Redesigning a nanobody against dihydroneopterin aldolase

The target is 7,8-dihydroneopterin aldolase, a folate biosynthesis enzyme, here from Bacteroidota. The site combines a short helix, neighboring strands and a loop near the C-terminus. All structures and outcomes here come from a structural model and have not been verified by experiment.

Target sequence: MTTITIEGMEFYAPIGHFEEEQIIGTYFEVDLSFEVHTDNAEISDNLNDTVDYSRVYRIIKSIMTEKCNLLEHVCHKILTTITKEFNEIQSAKVKVSKLNPAMGGKINRVSVEKLFHI

Starting nanobody: EVQLVESGGGLVQPGGSLRLSCAASGRDFSIYASGWFRQAPGKGRELVASIAGSGSITYYPDSVEGRFTISRDNAKRMVYLQMNSLRAEDTAVYYCAALILRGGGSPKLYWGQGTQVTVSS

Numbering is sequential along each chain, not by an antibody scheme. At the start, the nanobody's CDR1 and CDR3 loops meet the target's helix (E20, I23, I24) and loop (P101 to G104), while CDR2 lies along target Y12 and Y27. Every substitution is in the binder, and each mutant is built from and compared with the best design so far.

What do S30R and S54D do? Binder S30 has no steady contact, and S54 only grazes target N100.

Prediction: Computed binding goes up, and both are kept. D54 hydrogen bonds to target N100, while R30 finds no steady partner. The new bond may explain the gain, though neither substitution is tested alone.

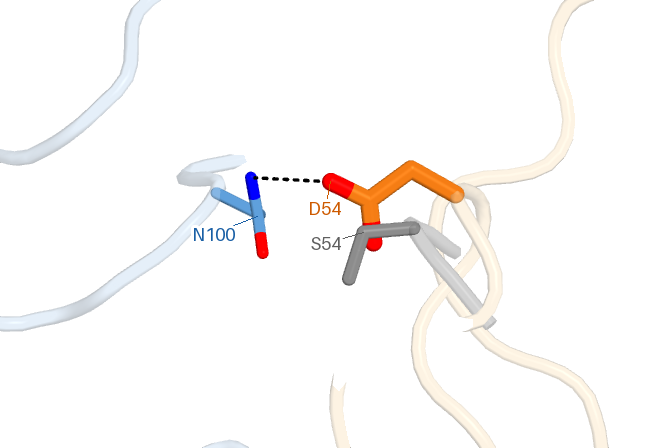
S54D beside target N100, with the old side chain gray, the new one orange and target residues blue. Dashes in these pictures mark polar contacts in a single prediction; the text follows the consensus of the predictions, so the two can differ.

How about T58L, P107F and L109Q? Binder T58 brushes target Y27, P107 rests on target F18 and A102, and L109 covers target E20, I23 and I24.

Prediction: This mutant comes out far behind, and the model cannot place it reliably. Losing a rigid proline or putting a polar glutamine against two isoleucines could be responsible, but there are no dependable contacts to check.

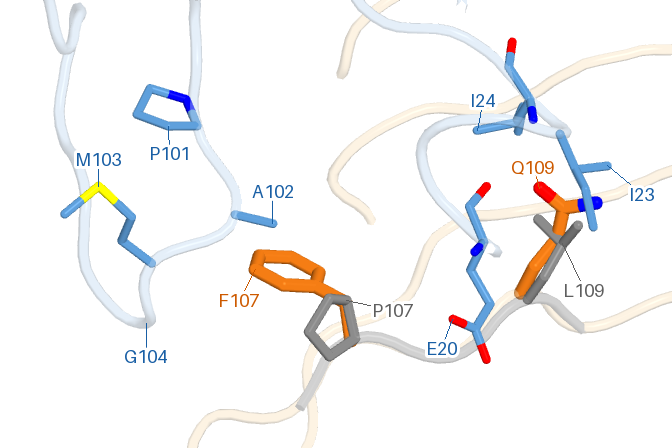
L109Q and P107F laid onto the earlier design's pose, with the target's E20, I23, I24 and P101 to G104.

What happens with Y32V alone? Binder Y32 lies against target P101 and A102 and hydrogen bonds to the backbone of target G104.

Prediction: It is predicted to bind worse. V32 retains only target A102, probably because valine lacks both tyrosine's reach and its hydroxyl.

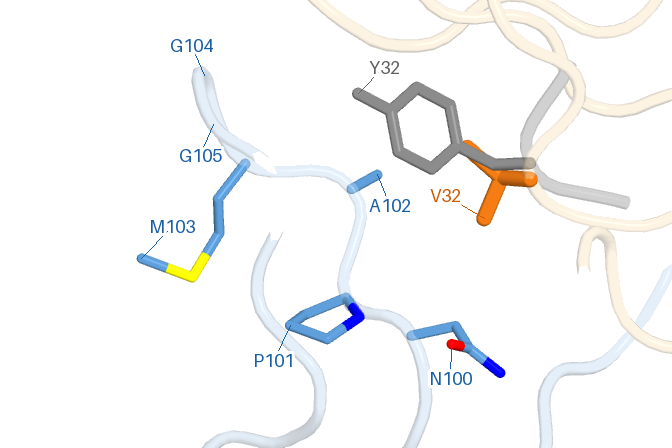
Y32V beside the target loop from N100 to G105.

What about G35N, S50T and P107L? Binder G35 grazes target I24, S50 hydrogen bonds to target Y27, and P107 sits against target F18 and A102.

Prediction: Computed binding goes down. N35 meets target I24 and L107 keeps proline's partners, but T50 loses the bonds to target Y27, and binder D54 lets go of target N100. A disturbed CDR2 is a plausible cause.

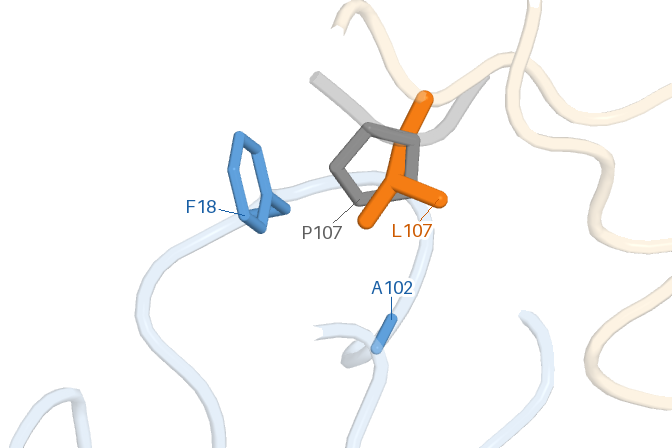
P107L with target F18 and A102.

What does I57R change? Binder I57, in CDR2, leans on target Y27.

Prediction: The substitution is predicted to stabilize the complex and is carried forward. R57 still touches target Y27, reaches target L99 and forms a salt bridge with target E10. Arginine likely suits this spot because its long stem can lie on nonpolar surface while its tip reaches a charge.

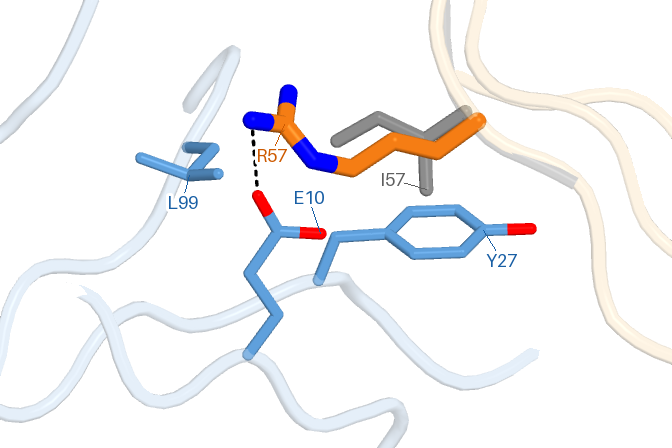
I57R with target E10, Y27 and L99.

How do A33I, A52N and G105E fare? Binder A33 now only skims target I24, A52 touches target Y27, and G105 has no steady partner.

Prediction: The mutant comes out far ahead, and all three stay. I33 spans target I24 and Y27, N52 adds a hydrogen bond to target N100, and E105 makes no lasting contact. Binder I51 and R57 gain backbone hydrogen bonds with target Y27, although the salt bridge to target E10 disappears. A closer fit around that tyrosine probably drives the shared gain.

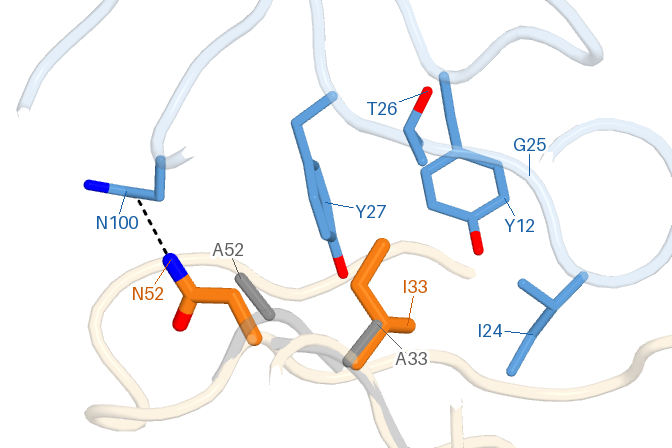
A33I and A52N with the target's Y12, I24 to Y27 and N100.

What follows from Y32R, A97T and P107S? Binder Y32 holds the target's P101, A102 and G104, A97 grazes target I24, and P107 touches target F18 and A102.

Prediction: The model expects worse binding. R32 forms a salt bridge with target E21, but sits near the positive target K98 and gives up P101 and G104. S107 leaves target F18, and T97 changes little. The new charge pair apparently cannot cover these losses.

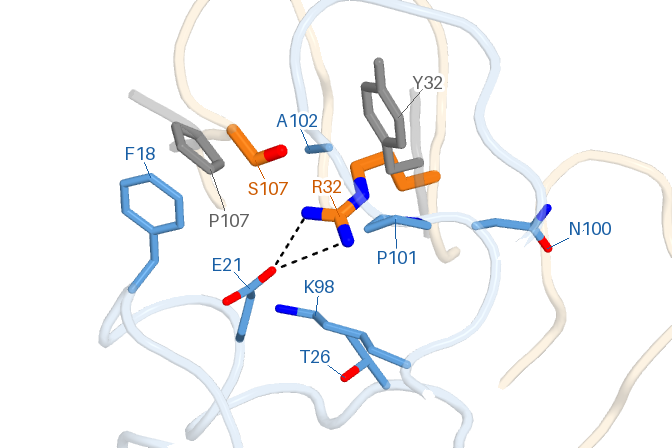
Y32R and P107S with target F18, E21, T26, K98 and N100 to A102.

And Y32N, I33H and N52Y? Binder Y32 grips the target loop, I33 touches target I24 and Y27, and N52 contacts target Y27 and N100.

Prediction: This combination is predicted to destabilize the complex. H33 and Y52 find new hydrogen bonds to the target backbone, but N32 hardly reaches the loop and binder S50 loses its hold on target Y12 and Y27. The lost contacts seem to matter more.

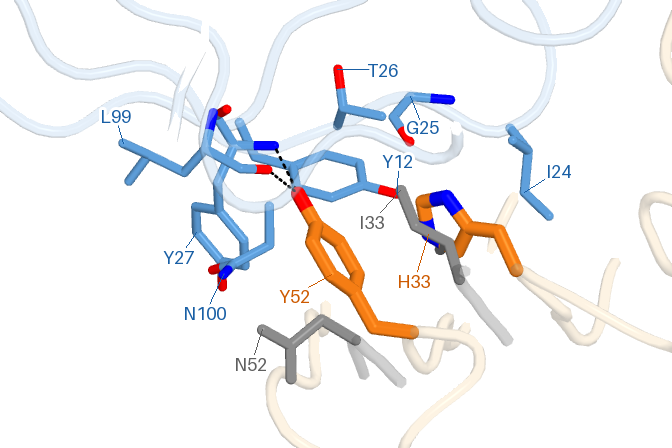
I33H and N52Y with the target's Y12, I24 to Y27, L99 and N100.

What is the effect of R57S with L99T? Binder R57 lies on target Y27 and L99, near the like-charged target R109, while binder L99 touches target E20.

Prediction: Computed binding goes down sharply. S57 keeps target Y27 but misses target L99, and T99 leaves target E20, only brushing I24. Both side chains are shorter, so lost packing is a likely reason.

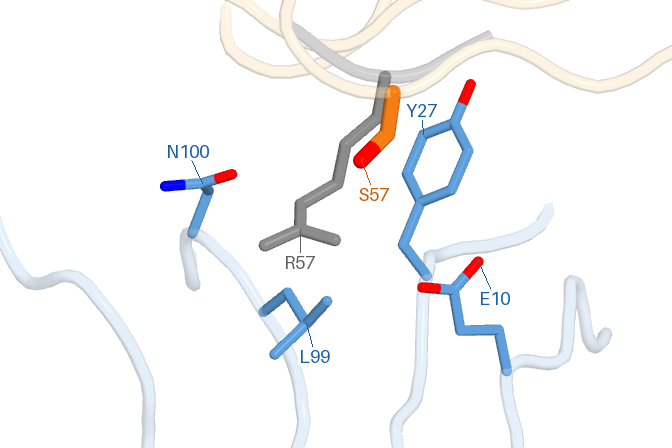
R57S with target E10, Y27, L99 and N100.

What does S50F do by itself? Binder S50 nestles against target Y12 and hydrogen bonds to both it and target Y27.

Prediction: It comes out behind. F50 touches the target's Y12 and G25 to Y27, but serine's hydrogen bonds vanish, and binder I33, I51 and N52 lose contacts with target Y27. The ring probably crowds a spot that suits a small hydroxyl.

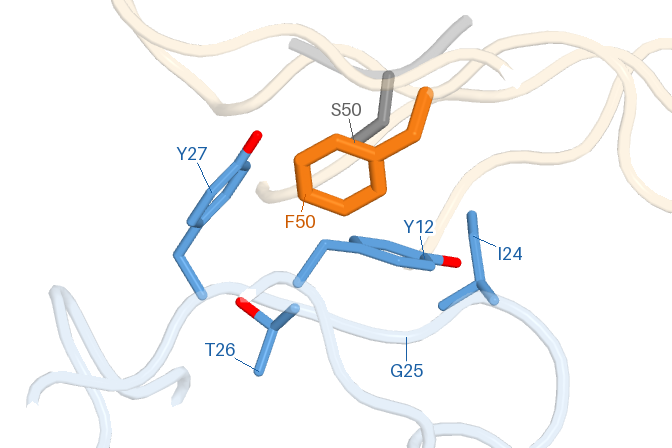
S50F with the target's Y12 and I24 to Y27.

How about R30K and R57Y? Binder R30 now hydrogen bonds to the backbone of target G105, and R57 covers target Y27 and L99, with a backbone bond to Y27.

Prediction: Computed binding is about the same, so neither is adopted. K30 only skims target G105. Y57 covers the same two residues, and binder Y59 picks up a backbone bond with target Y27. Position 57 appears to manage without a positive charge.

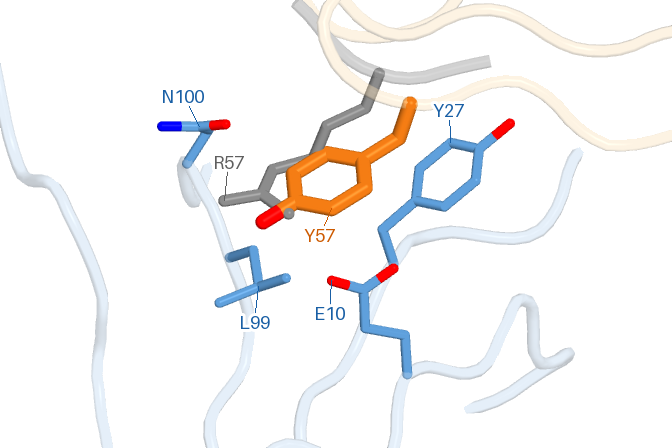
R57Y with target E10, Y27, L99 and N100.

What about L101E, R102L and S106D in CDR3? Binder L101 brushes the target's A102 to G104, R102 has no steady contact, and S106 touches target F18.

Prediction: The mutant comes out roughly level and is not kept. E101 grazes target G104, L102 stays free, and D106 still meets target F18. These positions likely sit at the tolerant rim of the interface.

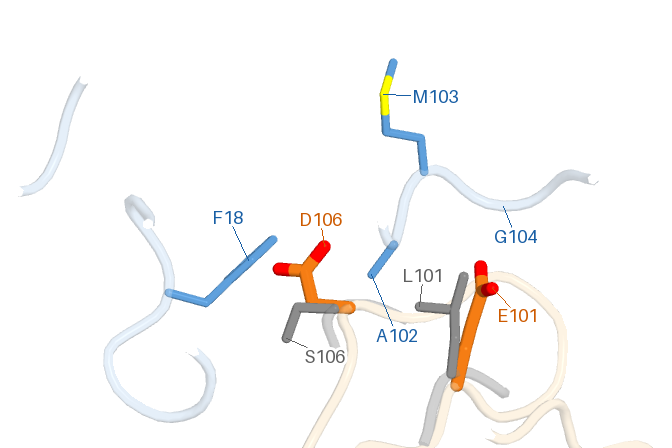
L101E and S106D with the target's F18 and A102 to G104.

What happens with S34F, N52Y and L99R? Binder S34 skims target I24, N52 contacts target Y27 and N100, and binder L99 rests on target E20.

Prediction: It is predicted to bind far worse. R99 reaches target E20, E21 and I24, but Y52 drops the bond to target N100 and F34 finds no steady partner. The nanobody shifts, and its Y32 comes off the target loop, perhaps pushed by the added bulk.

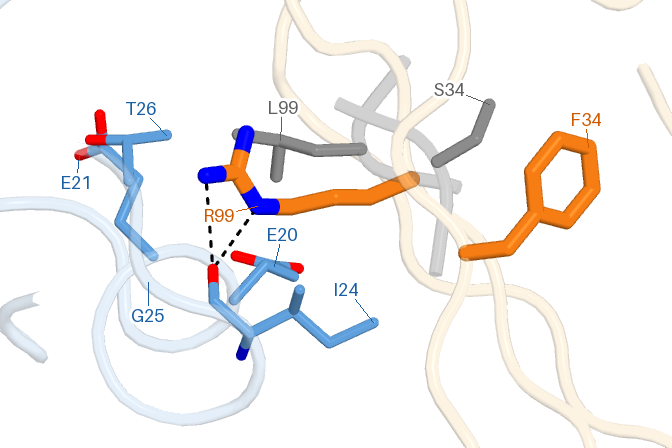
L99R and S34F with the target's E20, E21 and I24 to T26.

How does Y32R fare alongside Y59W? Binder Y32 holds the target's P101, A102 and G104, and Y59 lies against target Y12.

Prediction: Computed binding goes down. W59 keeps target Y12, and R32 pairs with target E21 while still touching P101 and A102. However, R32 again sits near target K98, and the bonds from Y32 to target G104 and from N52 to target N100 are gone. Repulsion and those losses may outweigh the salt bridge.

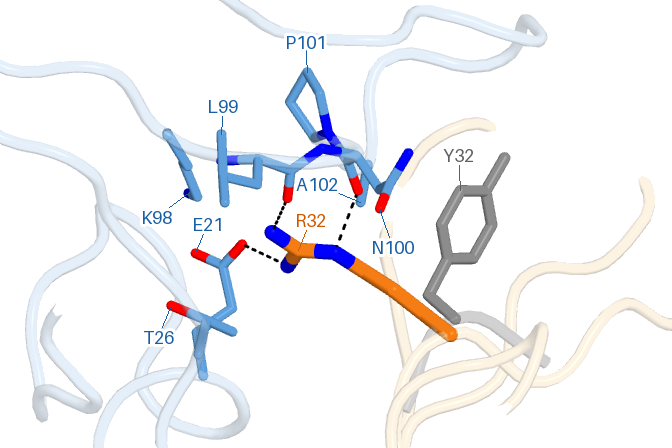
Y32R with the target's E21, T26 and K98 to A102.

What do S50L, R57L and T58S do? Binder S50 bonds to target Y12 and Y27, R57 covers target Y27 and L99, and T58 grazes target Y27.

Prediction: The mutant comes out far behind. Both leucines find nonpolar partners and S58 changes little, but serine 50's side-chain hydrogen bonds and R57's backbone bond are lost. Packing alone seems unable to replace them.

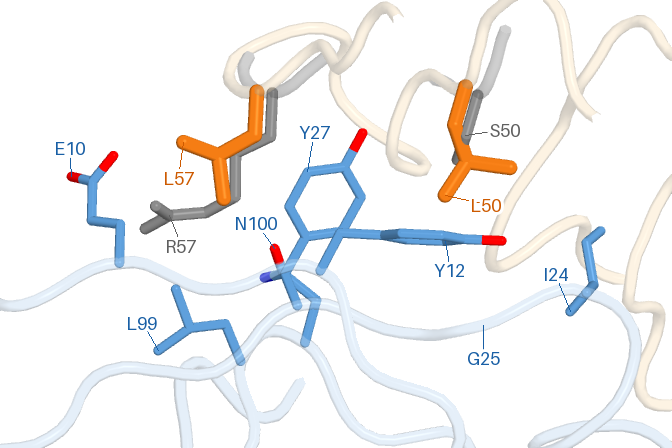
R57L and S50L with target E10, Y12, I24, G25, Y27, L99 and N100.

And R30S, S34D and L109I? Binder R30 bonds to the backbone of target G105, S34 brushes target I24, and L109 covers target E20, I23 and I24.

Prediction: They are predicted to destabilize the complex. I109 keeps leucine's partners, but S30 and D34 have no steady contact, and binder Y32 detaches from the target loop. A loosened CDR1 is the likely cause.

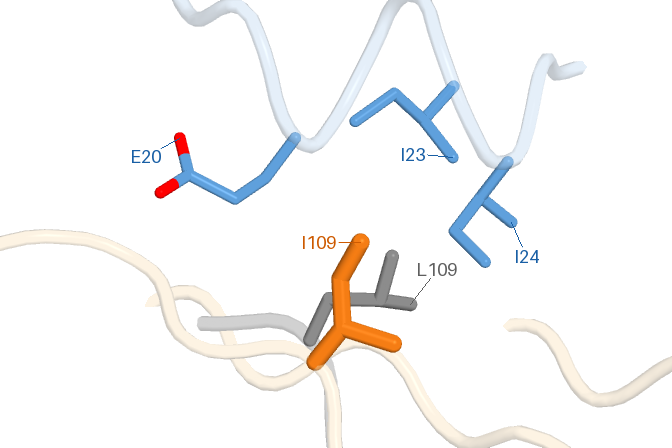
L109I with target E20, I23 and I24.

The best design overall carries S30R, A33I, A52N, S54D, I57R and G105E. It is predicted to bind far better than the start, with a confidently modelled interface.

Final nanobody: EVQLVESGGGLVQPGGSLRLSCAASGRDFRIYISGWFRQAPGKGRELVASINGDGSRTYYPDSVEGRFTISRDNAKRMVYLQMNSLRAEDTAVYYCAALILRGGESPKLYWGQGTQVTVSS

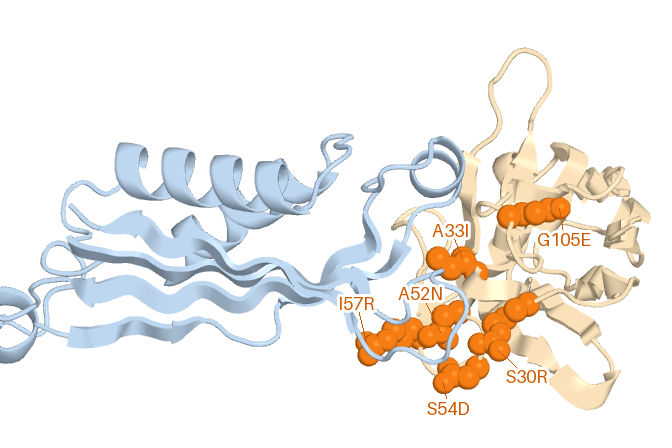
The final complex, with the target pale blue, the binder pale orange and side chains that differ from the start as orange spheres.

The predictions favor a binder that closes around target Y27 while holding the helix and loop. In CDR2, that means a small serine at 50 to hydrogen bond with target Y12 and Y27, asparagine at 52 for target N100, and a long side chain at 57, arginine or perhaps tyrosine, across target Y27 and L99. In CDR1, they favor isoleucine at 33 against target I24 and Y27, and tyrosine at 32 against target P101, A102 and G104. Binder L99 and L109 supply nonpolar cover for the helix, and P107 for target F18 and A102, although these were only changed in groups. Binder positions 101, 102 and 106 look tolerant.

The changes to avoid, according to the model, are enlarging binder S50, replacing Y32 or pulling it off the loop, and gaining a salt bridge at the expense of the hydrogen bonds around target Y27 and N100.